The target is an acylphosphatase from Actinomycetes.

Target sequence: MADQSADRPAPSRGCTTGRLLRVSGRVQGVFFRASTQSEAEDLSLTGWVRNTDQGDVEVLIGGQGPAVDALIRWCHRGPEKARVDHVDERGATDEELASLPASGFEIRR

Starting minibinder sequence: MKKLTKKERKFLEMGRKIMEKPGEYKVTEKDIELYKENAEIAKEEGIEVPEEIPENEIDEVIGEIAMQLLKKAIKEGLIEQ

Folding the sequences together gives this model.
């Protein structure tokens, strides 16, 4: 009954934007995960990064819009030894937003 | 404040070397043995440790686990950053 506008923000009170990326190319075995974590921490973002069985890197990003955009932009380059062929980007689902760490940026396996 | 064991310190040093030269550090059999000894410690600390590491990711995964363990040690006051 009460208007849901007060509860409308992302599940985490500190996060306003959630994005999911799938990064393809020569992106596994090149320290993509550790580099993403370092960049995300410098940007005060929360989320996680993992390698997929399909050879991609998957990144869930939560935080302030401009910082999220900066990490996405970095992911188009990746670390020096990576060759990023494509970055597929979409808004995070409610379930994915709920999976965000309370703080910090994790490597998941 | 707890102190790190000698084996833990050696493992963290290996992790730092791996991360300083991504993709250039040659992981030896001795390094793998040191990793295996520390993998049990990492598990006890709640760090996810894979059962198998793809051969082309050995240095990356070992370095990641060492870094996770380092961050926990700093957070617990065992090492100053």
């Amino acid at each position: 009954m009460a208007d849901q506008s007060a509860d409308r923000p992302a599940p985490s009170r500190g996060c306003t934007t959630g994005r999911l990326l799938r990064v393809s190319g020569r992106v596994q075995g090149v320290f993509f995960r550790a580099s993403t974590q370092s960049e995300a921490e410098d940007l005060s973002l929360t989320g996680w990064v993992r390698n997929t069985d399909q050879g991609d890197v998957e990144v869930l990003i939560g935080g302030q819009g401009p910082a999220v955009d900066a990490l996405i932009r970095w992911c188009h380059r990746g670390p020096e030894k990576a060759r990023v062929d494509h970055v597929d980007e979409r808004g995070a689902t409610d379930e994915e937003l709920a999976s965000l760490p309370a703080s910090g940026f994790e490597i998941r396996r | 404040m707890k102190k790190l064991t000698k084996k833990e310190r050696k493992f963290l040093e290996m992790g730092r070397k791996i991360m300083e030269k991504p993709g250039e550090y040659k992981v030896t059999e001795k390094d793998i043995e040191l990793y295996k000894e520390n993998a049990e410690i990492a598990k006890e600390e709640g760090i996810e440790v894979p059962e198998e590491i793809p051969e082309n990711e050995i240095d990356e995964v070992i370095g990641e686990i060492a870094m996770q363990l380092l961050k926990k040690a700093i957070k617990e006051g065992l090492i100053e950053q």

All structures and outcomes described here are computed predictions, not laboratory measurements.

Carrying Glu51 to Asp, Asn56 to His and Gln68 to Glu, the binder is predicted to form a stronger interaction with the target than the starting design does. Binder positions 51 and 56 make little or no contact before or after. Position 68, in helix 3, exchanges a hydrogen bond with target Arg109 for a salt bridge, the likeliest source of the gain. All three replacements pass into the running best.

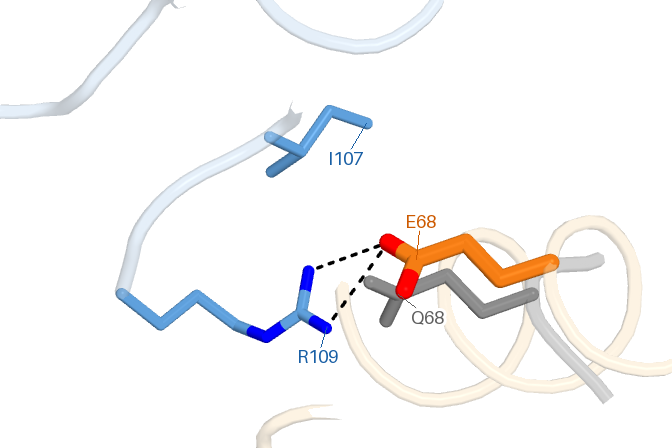
Gln68 to Glu beside target Ile107 and Arg109, with the old side chain gray, the new one orange and target residues blue. Only one of the repeated predictions is pictured each time, with dashes for its possible hydrogen bonds; the text goes by what most predictions agree on, which may be fewer bonds.

Applied to this binder, Pro22 to Asn, Glu68 to Lys and Lys71 to Asp are predicted to be severely detrimental. No reliable complex emerges. In the running best, loop residue Pro22 rests against target Phe31, Glu68 pairs with target Arg109, and Lys71 engages target Gln37 and Glu41. The charge reversals probably turn both salt bridges into repulsions.

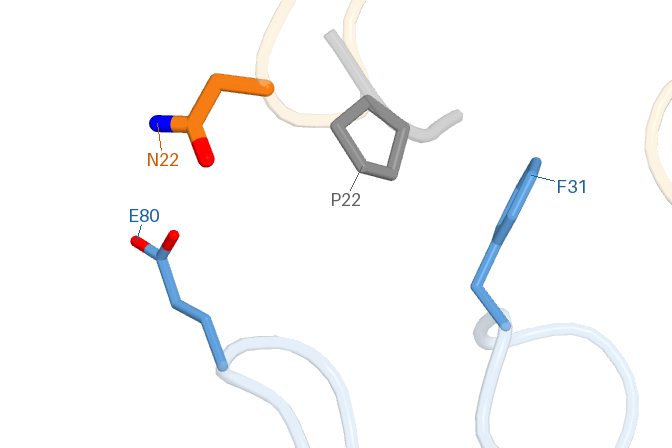
Pro22 to Asn, overlaid on the earlier pose, with target Phe31 and Glu80.

The variant with Glu60 to Arg and Glu64 to Asn is expected to leave the binder far less able to bind. Its placement is uncertain, but the original contacts suggest a cause. Both helix 3 glutamates pair with target Arg33. Glu60 also hydrogen-bonds to the target backbone at Gly29 and Phe31, while Glu64 reaches target Arg109 and Ile107. Neither new side chain supplies a negative charge.

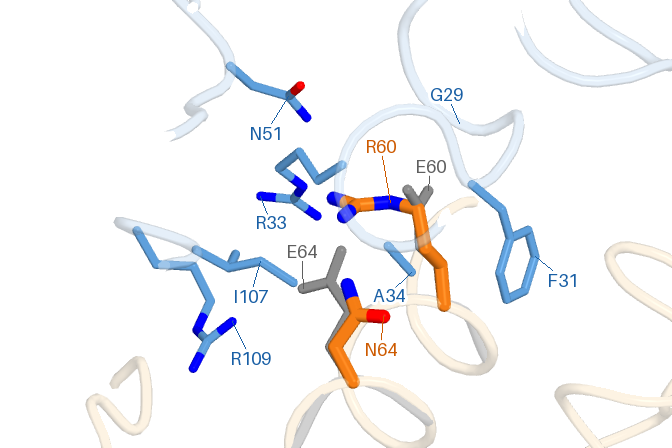
Glu60 to Arg and Glu64 to Asn, overlaid on the earlier pose, with target Gly29, Phe31, Arg33 and Arg109.

The mutant combining Pro22 to Met and Gly23 to Met should, by prediction, bind much less avidly than the running best. It has no dependable bound arrangement. This binder loop lies against target Phe31, and although methionine can suit an aromatic neighbor, the loop's shape may depend on proline's rigidity and glycine's backbone freedom.

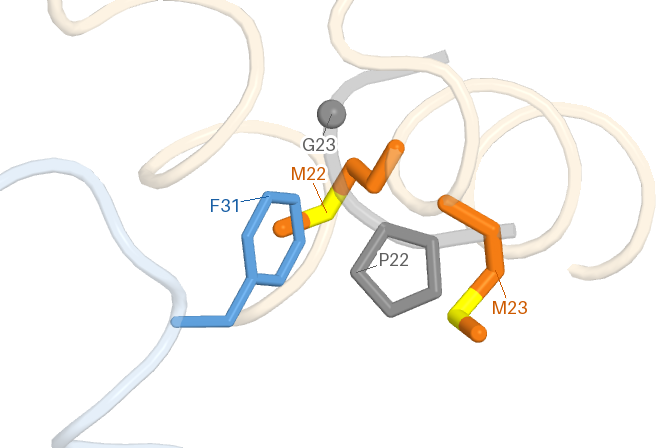
Pro22 to Met and Gly23 to Met, overlaid on the earlier pose, with target Phe31.

For Met19 to Thr, Glu64 to Arg and Glu68 to Ile, the computed verdict is strongly detrimental. Met19, in helix 1, had lain against target Phe31 and Ala34, and the new contacts cannot be assigned. Charge offers a plausible explanation: target Arg109 loses both salt-bridge partners, and a binder arginine enters an already positive patch.

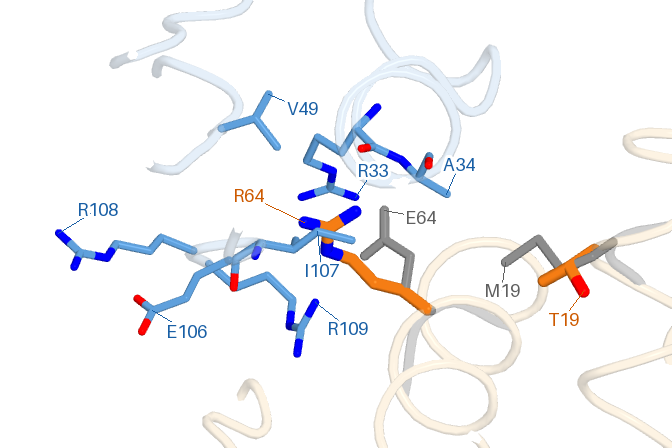
Glu64 to Arg and Met19 to Thr, overlaid on the earlier pose, with target Arg33, Ala34 and Arg109.

Carrying Pro22 to Asp and Ile65 to Leu, the binder forms a modelled interaction far weaker than that of the running best. The binding geometry is unresolved. Ile65 only grazes target Arg109 and changes conservatively, so suspicion falls more on position 22, where a charge replaces the nonpolar ring facing target Phe31.

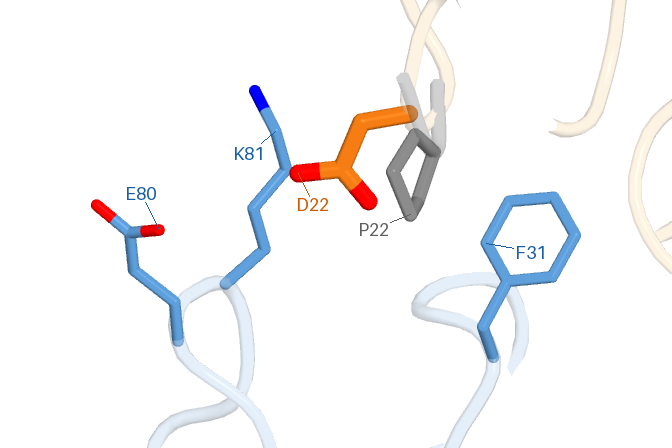
Pro22 to Asp with target Phe31, Glu80 and Lys81.

Applied together, Met19 to Lys, His56 to Asn and Lys71 to Asn are predicted to be highly detrimental. Lys19 gives up the packing against target Phe31 and Ala34, and position 56 remains unengaged. Asn71 merely brushes target Gln37 and cannot form the salt bridge to target Glu41. Binder Glu60 also loses its bridge to target Arg33. Fresh packing by binder Ile65, Met67 and Glu68 apparently cannot compensate.

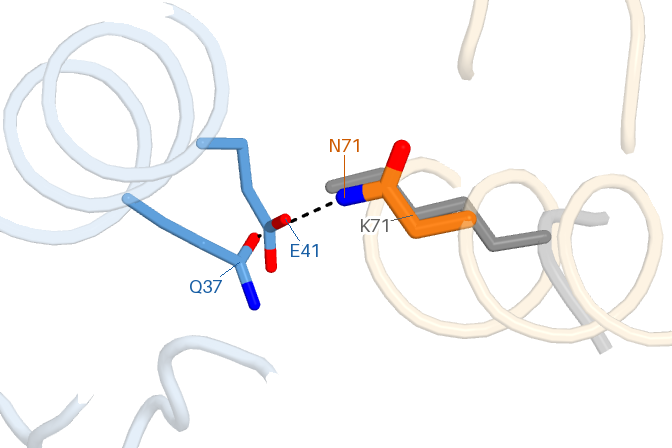
Lys71 to Asn with target Gln37 and Glu41.

The variant with Ile47 to Leu and Glu60 to Lys is expected to be far less able to bind, and it cannot be placed with confidence. Loop residue Ile47 had only skimmed target Arg109. Lys60 is the more probable cause, since its side chain cannot accept hydrogen bonds from the target backbone and would repel target Arg33.

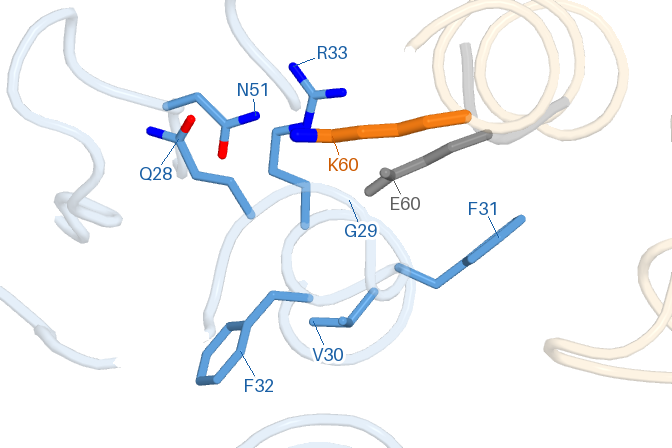
Glu60 to Lys, overlaid on the earlier pose, with target Gln28 through Arg33 and Asn51.

The mutant bearing Glu68 to Gln and Lys71 to Asn should bind much less avidly than the running best, as modelled. Position 68 returns from a salt bridge to a hydrogen bond with target Arg109, and Asn71 loses hold of target Gln37 and Glu41. Because the starting design accommodates Gln68, the size of the decline suggests that the long, positive Lys71 matters, though the effects are not separated.

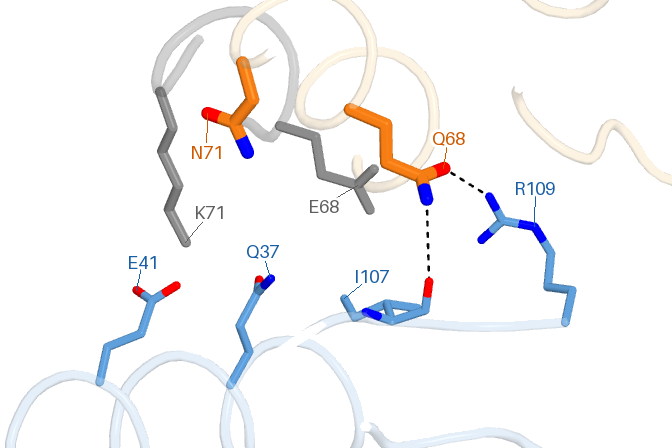
Glu68 to Gln and Lys71 to Asn with target Gln37, Glu41, Ile107 and Arg109.

For Pro50 to Gln, Glu57 to Tyr and Glu64 to Trp, the predicted verdict is a large loss, without a trustworthy complex. Pro50 and Glu57 touch the target only lightly in the running best. Glu64, however, links target Arg33 and Arg109, and a bulky, neutral tryptophan would forfeit both salt bridges and might crowd the site.

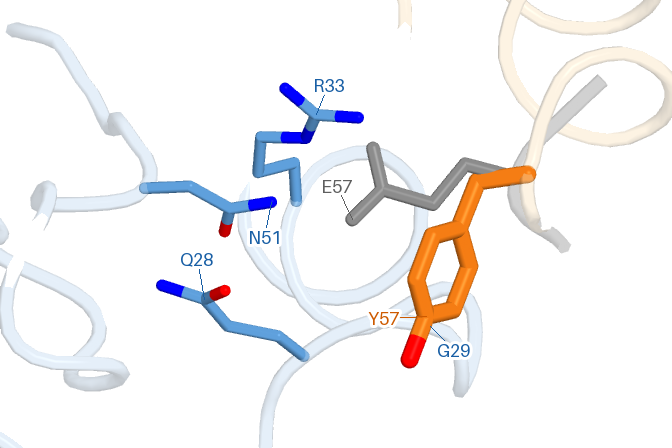
Glu57 to Tyr, overlaid on the earlier pose, with target Gln28, Gly29, Arg33 and Asn51.

Carrying Glu57 to His and Glu60 to Tyr, the binder is predicted to interact far more weakly than the running best. No clear binding mode remains. Both replacements remove negative charge near target Arg33, and tyrosine probably fits poorly where the Glu60 carboxylate meets the target backbone.

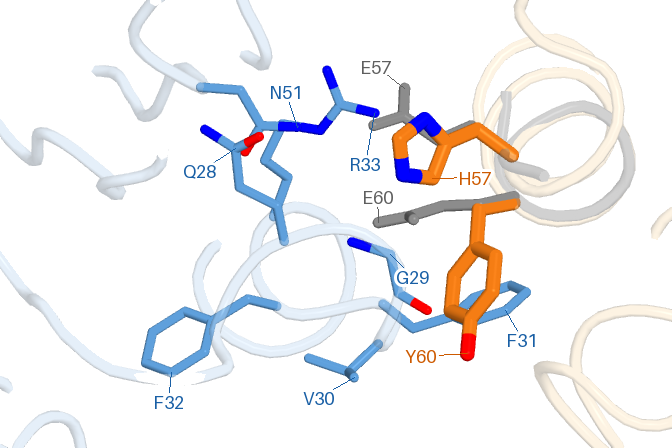
Glu60 to Tyr and Glu57 to His, overlaid on the earlier pose, with target Gln28 through Arg33 and Asn51.

Applied to helix 3, Asp59 to Arg and Glu64 to Lys are predicted to harm binding greatly. Asp59 had leaned on target Phe31, and Glu64 had paired with target Arg33 and Arg109. The new geometry is too uncertain to read, but repulsion between Lys64 and those arginines is a reasonable inference.

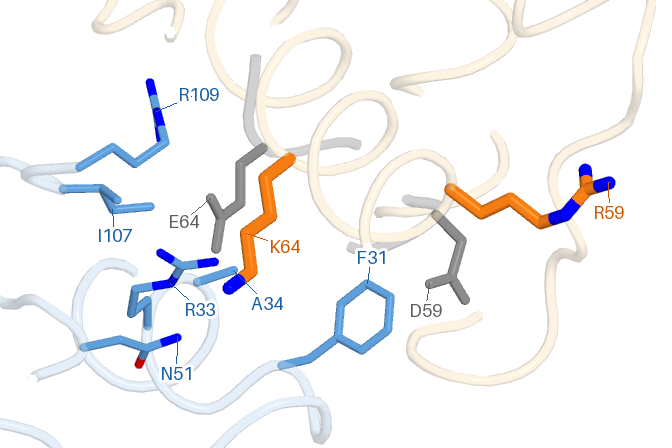
Glu64 to Lys and Asp59 to Arg, overlaid on the earlier pose, with target Phe31, Arg33 and Arg109.

The variant with Met19 to Gly and Pro50 to Asp is expected to leave the binder better able to bind. Neither new residue makes a lasting contact. The methionine's packing against target Phe31 and Ala34 disappears, as do some contacts of binder Glu48 and Asp59. In exchange, Pro22 settles against target Ala34 and Ser35, and the Gly23 backbone hydrogen-bonds to that serine. Removing a bulky side chain may let the neighboring loop approach more closely. Both replacements are carried forward.

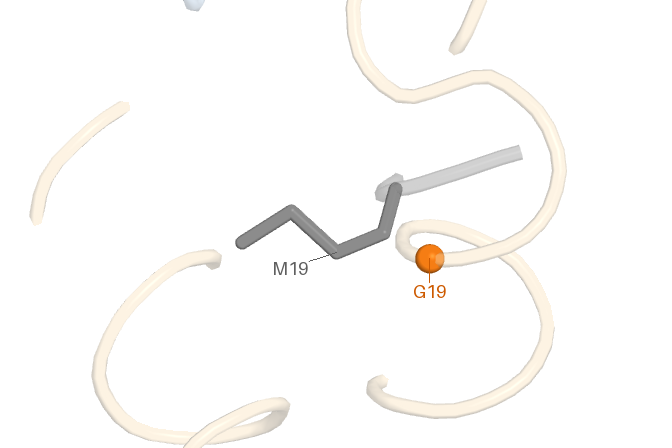
Met19 to Gly, with the old binder overlaid on the new pose and no target residue near enough to draw.

The mutant with Ile41 to Val and Asp50 to Pro should, by prediction, bind more avidly than the running best. Neither binder position 41, in helix 2, nor loop position 50 engages the target steadily before or after, so the contacts do not explain the gain. Val41 and the restored Pro50 are kept.

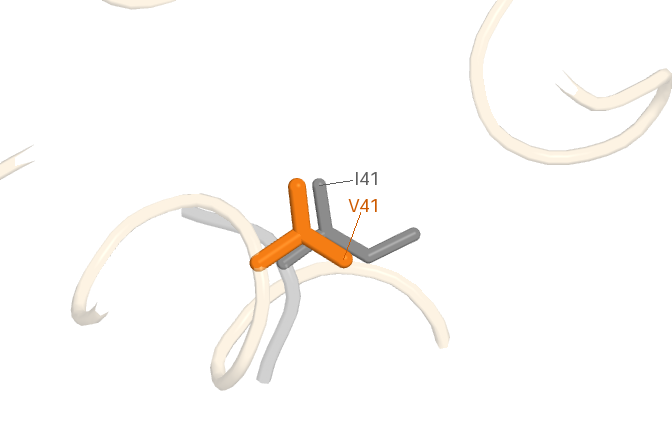
Ile41 to Val, with no target residue near enough to draw.

For Asp59 to Pro and Glu64 to Asp, the computed verdict is strongly detrimental. Pro59 gains packing against target Phe31, while Asp64 retains target Arg33 and Ile107 but loses the bridge to target Arg109. Binder Glu57 also loses its bridge to Arg33, and binder Val61 its packing against Arg109. Aspartate, one methylene shorter, may be unable to span both arginines, although proline could also disturb helix 3.

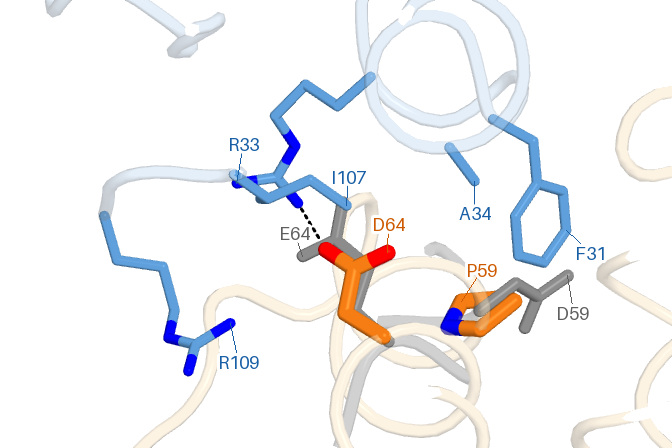
Glu64 to Asp and Asp59 to Pro with target Phe31, Arg33, Ile107 and Arg109.

Carrying Asp59 to Lys and Glu64 to Ala, the binder forms a predicted interaction far weaker than that of the running best, with no well-defined placement. Asp59 had only a glancing contact with target Phe31. Alanine would remove the salt bridges to target Arg33 and Arg109, and the added lysine may worsen the charge match.

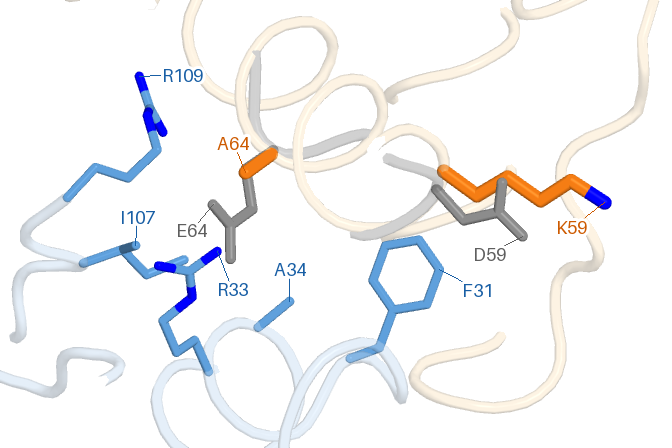
Glu64 to Ala and Asp59 to Lys, overlaid on the earlier pose, with target Phe31, Arg33 and Arg109.

The best design overall carries Met19 to Gly, Ile41 to Val, Glu51 to Asp, Asn56 to His and Gln68 to Glu. It is predicted to bind far better than the starting design, through a confidently modelled interface.

Final sequence: MKKLTKKERKFLEMGRKIGEKPGEYKVTEKDIELYKENAEVAKEEGIEVPDEIPEHEIDEVIGEIAMELLKKAIKEGLIEQ

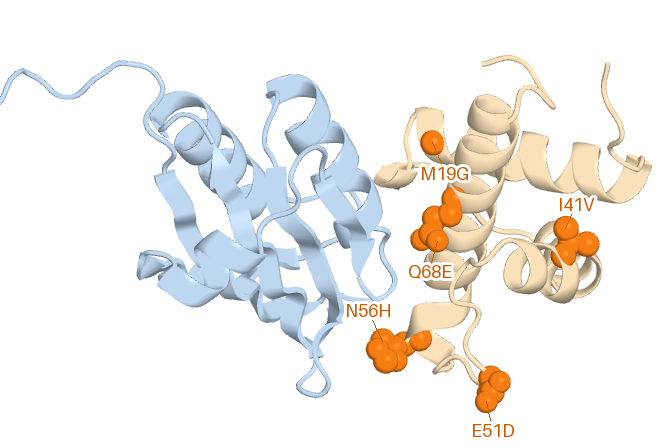
The whole final complex, with the target pale blue, the binder pale orange and side chains that differ from the start as orange spheres.

Against this target, the predictions favor a helix that presents glutamates to the target's Arg33 and Arg109. Binder Glu60 pairs with Arg33 and hydrogen-bonds to the target backbone at Gly29, Phe31, Phe32 and Arg33. Binder Glu64 spans both arginines, flanked by Glu57 at Arg33 and Glu68 at Arg109. Farther along, the preferred charge reverses: binder position 71 favors a long, positive side chain that reaches target Gln37 and Glu41.

Around target Phe31 and Ala34, the predictions favor close nonpolar packing, supplied by binder Ile18, Pro22, Val27 and Met67. Glycines at binder positions 19 and 23 appear to help the loop reach target Ser35.

The changes to avoid are positive or aromatic residues at binder position 60, shortening, neutralizing or reversing Glu64, removing the charges at 68 and 71, and replacing Pro22. Each occurs alongside other replacements, so these preferences are inferred from recurring patterns in the predictions.